# Fitting a minibinder to 2-dehydropantoate 2-reductase

The target is bacterial 2-dehydropantoate 2-reductase, an enzyme of pantothenate synthesis. Its binding site combines a largely hydrophobic helical surface with a neighboring loop rich in polar and charged residues.

Target sequence: MINPLTAIWNCPNGELRHHPQEIMQICEEVAAVIEREGHHTSAEDLRDYVMQVIDATAENISSMLQDIRALRHTEIDYINGFLLRRARAHGITVPENTRLFEMVKRKESEYERIGTGLPRPW

Starting 67-residue minibinder: MSLREQIAEMRRRGPRSDADVYAYTKLRLQLSAEYSAEGRRILEAAGDDESLLFLVFVVYGPNEPPR

All structures and outcomes here are computed predictions, not laboratory measurements. Each mutant makes one or two replacements in the baseline, the best binder so far, and is compared with it.

## The hydrophobic surface and the charged loop

The V59W mutant's predicted affinity stays about level with the baseline. Valine, on binder helix 4, touches target L46 and Y49. Tryptophan gives up Y49 but reaches target M1, C27, V30 and V50. The extra surface brings no evident benefit, so valine stays.

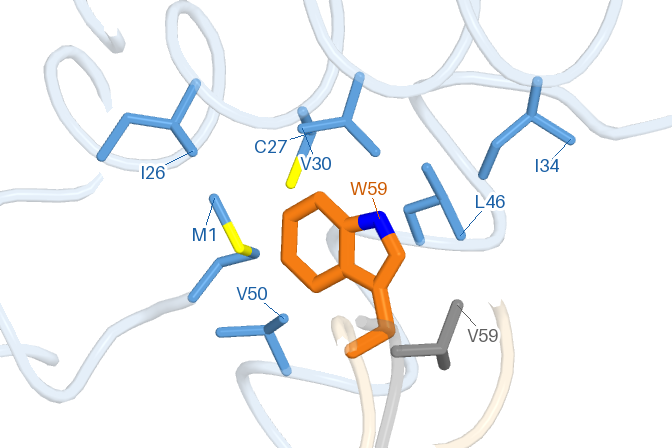
V59W near target M1, C27, V30, L46 and V50, with the old side chain gray, the new one orange and target residues blue. Each close-up shows one of several predicted models, with close polar atoms joined by dashes; the text goes by what most predictions agree on, which may be fewer bonds.

With R11E and E64S, the modelled interaction weakens. On helix 1, binder R11 forms salt bridges with target D67 and E75, whereas glutamate faces them with like charge. That repulsion plausibly outweighs any relief from removing the binder loop's E64, also near D67.

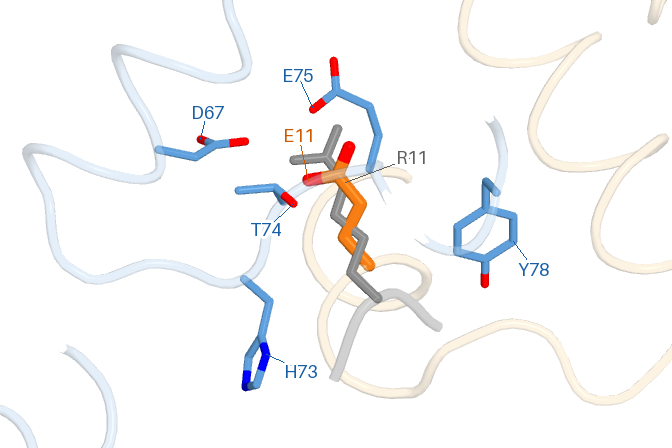
R11E beside target D67, T74 and E75.

Together, R11K and V59A make the binder stickier in the prediction. Lysine keeps the salt bridge to target D67 but not E75, while alanine only grazes target L46 and Y49. Binder S51 gains a hydrogen bond to target E37. Either replacement could be responsible, and both enter the baseline.

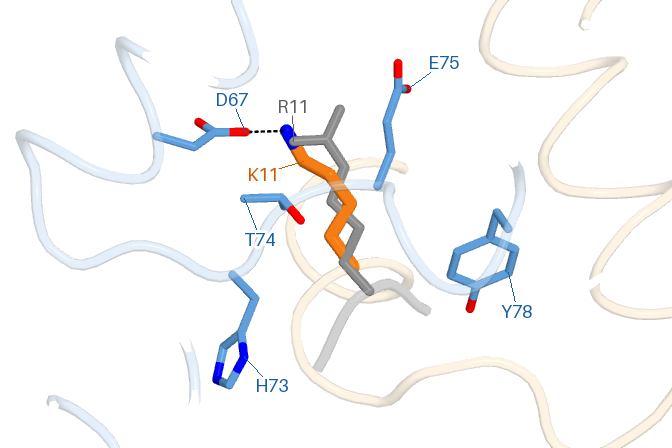
R11K beside target D67, H73 and E75.

For K11F with D20I, the predicted outcome is a large loss of affinity. The model cannot place this mutant reliably. Phenylalanine cannot reproduce lysine's salt bridge to target D67, a possible cause, while binder D20 on helix 2 only brushes target Y78 in the baseline.

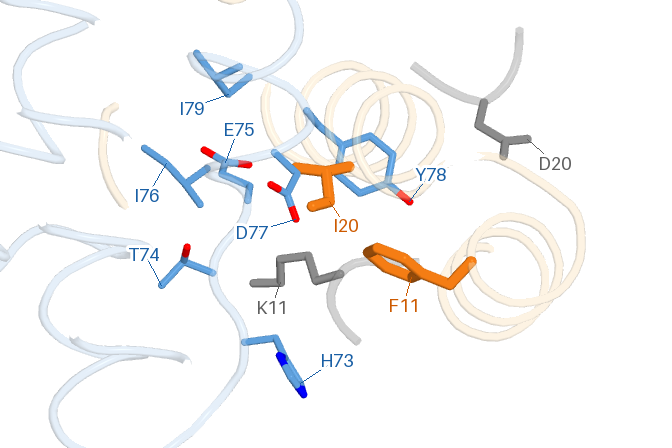
K11F and D20I laid onto the earlier design's pose, near target H73, E75 and Y78.

With R28W and R67F, computed binding drops sharply. Binder R28 on helix 2 loses its salt bridge to target E75, and the binder's terminal residue leaves target R72. Neither new ring finds a steady partner, suggesting that aromatics suit this charged region poorly.

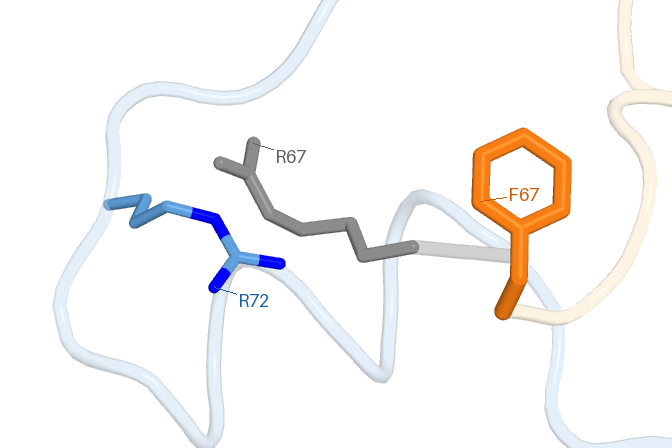
R67F and target R72.

## Helices 2 and 4 against the target

The predicted affinity of the V21L and Y60M mutant sinks far below the baseline. Leucine adds target Y78 to valine's contact with F82. Methionine still touches target Y49 but loses tyrosine's backbone hydrogen bond there and its contact with target L46. The binder also shifts, obscuring each replacement's part.

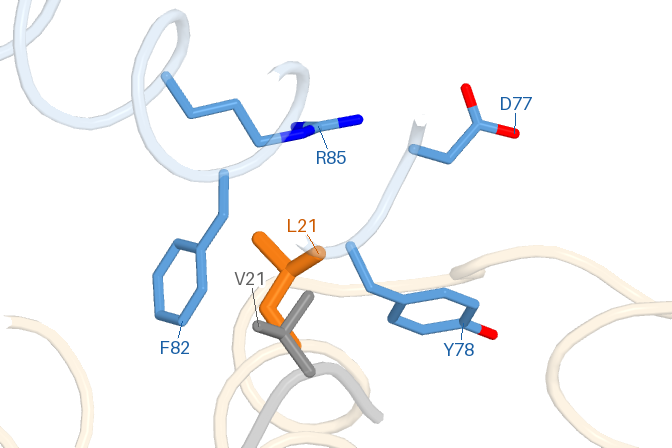
V21L beside target Y78 and F82.

In the R28K mutant, the modelled interaction is greatly weakened. Lysine still forms a salt bridge with target E75, so charge alone seems insufficient. Arginine's longer reach and broader tip may matter, and binder helix 4 loses contacts with target E37 and I79, but the cause is unclear.

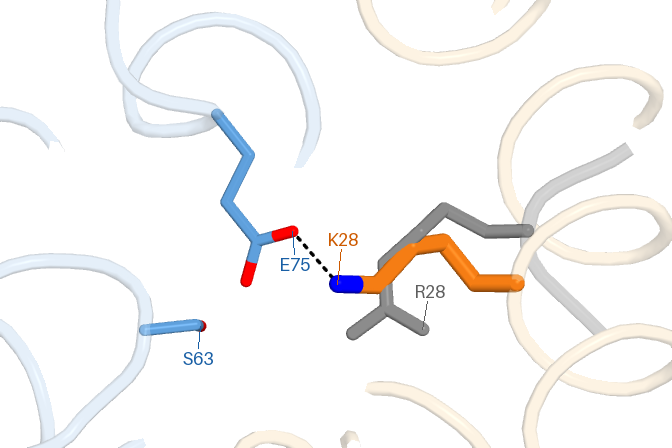
R28K near target S63 and E75.

D49E and F57N together render the binder stickier, according to the model. Binder loop position 49 has no lasting target contact either way. At 57, phenylalanine's packing against target I79 gives way to asparagine's hydrogen bond with the target Y78 backbone and contact with F82. That bond may help, though the binder also shifts and neither replacement is tested alone. Both are carried forward.

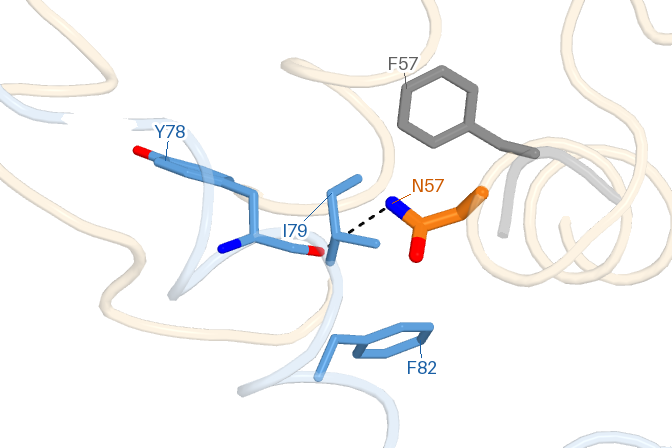
F57N beside target Y78, I79 and F82.

## From target H73 to R86

P15L with Y22Q brings a large predicted loss of affinity. In the baseline, the binder's loop proline rests against target D77 and Y78, while its Y22 touches target F82 and hydrogen-bonds to R86. The mutant has no dependable placement, so its contacts cannot explain the loss.

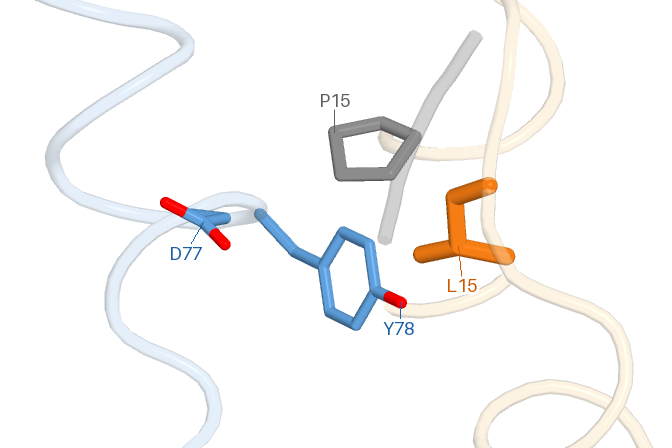
P15L with target D77 and Y78.

With R12K, computed binding holds roughly steady. Both side chains lie against target H73 from binder helix 1, suggesting that either long, positive residue serves here. The baseline keeps arginine.

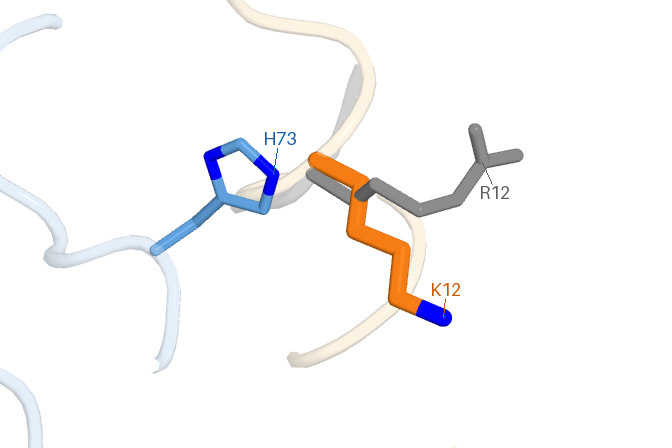
R12K beside target H73.

The V21F mutant's predicted affinity falls below the baseline. Valine touches only target F82, while phenylalanine also reaches Y78, G81 and R85. However, binder D18 loses its contact with target F82 and its salt bridge to R86, so the ring may be crowding out a neighbor.

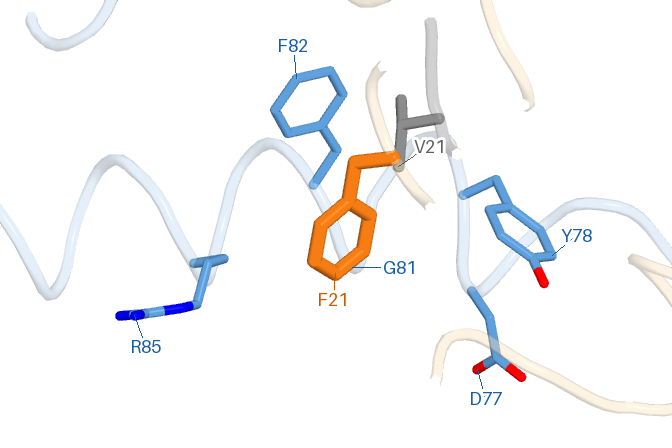
V21F among target Y78, G81, F82 and R85.

In the P15E mutant, the modelled interaction is much weaker. Glutamate trades proline's packing against target D77 and Y78 for a backbone hydrogen bond to Y78, while binder G14 loses its own. Binder R16 gains a salt bridge to target D77, apparently without compensating. Proline's rigidity may hold this loop in a useful shape.

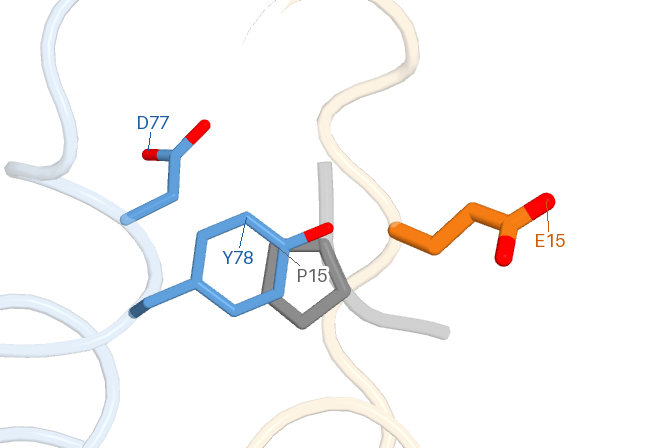
P15E beside target D77 and Y78.

V21M leaves the binder far less sticky in the prediction. Methionine extends beyond target F82 to Y78 and R85, and binder D18 again loses target F82 and R86. Even a flexible side chain seems too large for valine's spot.

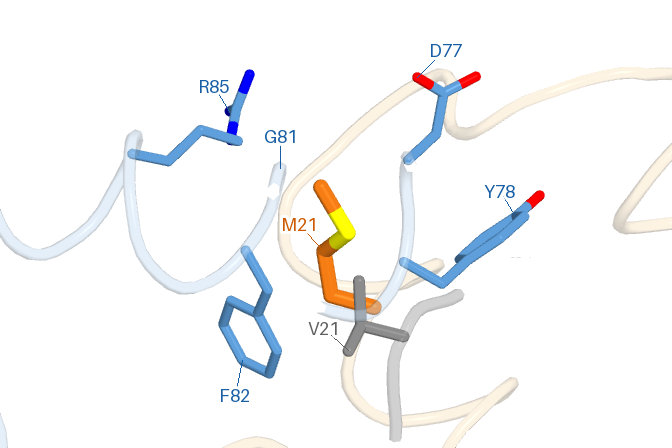
V21M among target Y78, F82 and R85.

## Helix 4 and the binder's tail

For Y22K with L55F, the prediction is a steep loss of affinity. Lysine abandons tyrosine's contacts with target F82 and R86. At binder position 55, phenylalanine keeps target I34 but exchanges H39 for T41 and L46. Binder N57 and V58 also leave target F82, so poorer coverage of that ring may contribute.

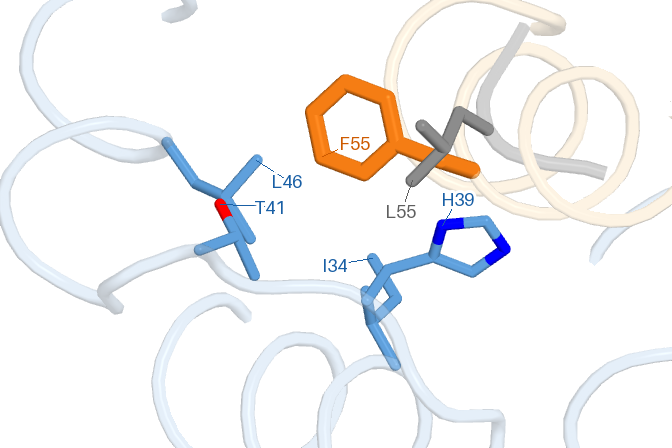
L55F near target I34, H39, T41 and L46.

With Y22M and F54W, modelled binding drops a long way. Methionine retains target F82 but lacks tyrosine's hydrogen bond to R86. Tryptophan keeps target E37 and F82 while swapping I34 and H39 for V33 and R86. The missing bond, the bulkier ring or both could be responsible.

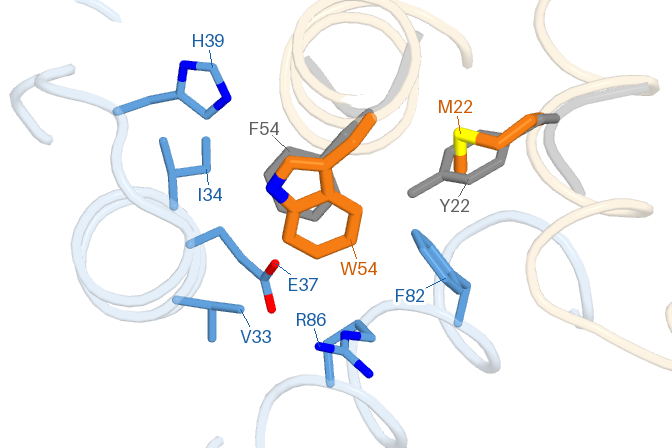
F54W and Y22M near target V33, E37, F82 and R86.

The expected affinity of the R12H and F54R mutant sinks far below the baseline. Histidine preserves the contact with target H73. Arginine keeps target F82 but loses phenylalanine's contacts with I34, E37 and H39. Placing a charge in this partly hydrophobic niche is the likelier problem, though it is not isolated.

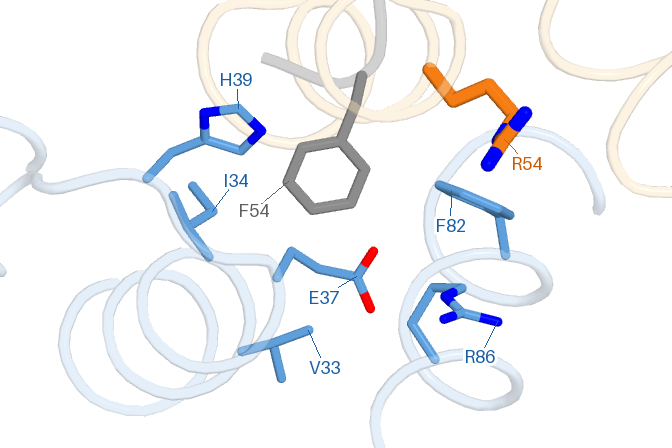
F54R near target I34, E37, H39 and F82.

Pairing V21M with N63H greatly weakens the computed interaction. Methionine again spreads onto target Y78 and R85, while histidine in the binder's tail loses asparagine's contacts with target V53 and T57. V21M alone fares very poorly, so this says little about histidine.

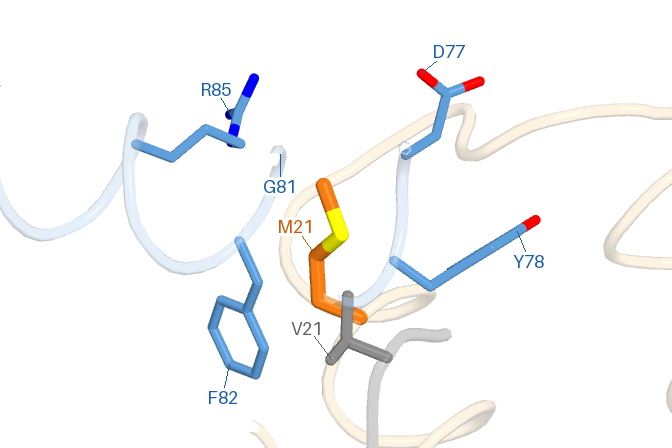
V21M beside target Y78, F82 and R85.

G61L makes the binder stickier in the model and is kept. The tail glycine's backbone hydrogen bond to target Y49 disappears, and leucine only skims target I79. Elsewhere, binder S51 gains a backbone hydrogen bond to target H39, and binder F54 reaches target V33. Leucine's own contacts do not explain the gain, which may come from reshaping the tail.

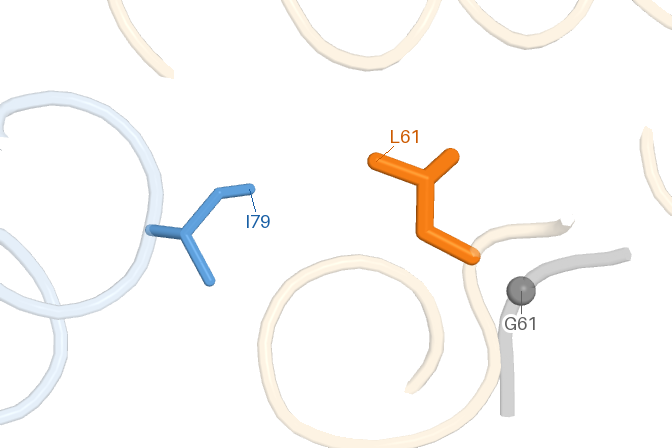
G61L near target I79.

## What this target wants

The best design carries R11K, D49E, F57N, V59A and G61L, and its predicted binding is far better than the starting design's.

Final sequence: MSLREQIAEMKRRGPRSDADVYAYTKLRLQLSAEYSAEGRRILEAAGDEESLLFLVNVAYLPNEPPR

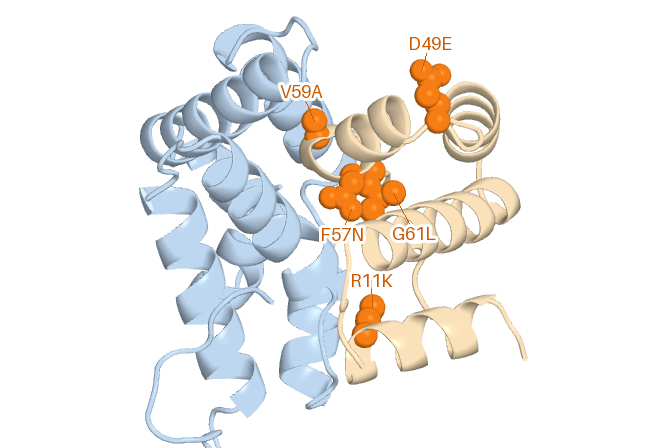
The final complex, with the target pale blue, the binder pale orange and side chains that differ from the start as orange spheres.

The predictions favor a close fit around target Y78 and F82. On the binder, that means proline at 15, a small valine at 21 and probably tyrosine at 22, with N57 bonding to the target backbone. Binder F54, L55 and V58 cover the hydrophobic surface around target I34, though the evidence for 22, 54, 55 and 57 comes only from paired replacements, and 58 is untested.

At the charged edge, the predictions favor a positive residue at binder position 11 facing target D67, and specifically arginine at 28 facing target E75. They disfavor extra bulk at binder position 21, replacing the loop proline, and acidic or aromatic substitutes for those salt bridges. A side chain that touches more of the target is no sure gain, especially when its neighbors lose their own contacts.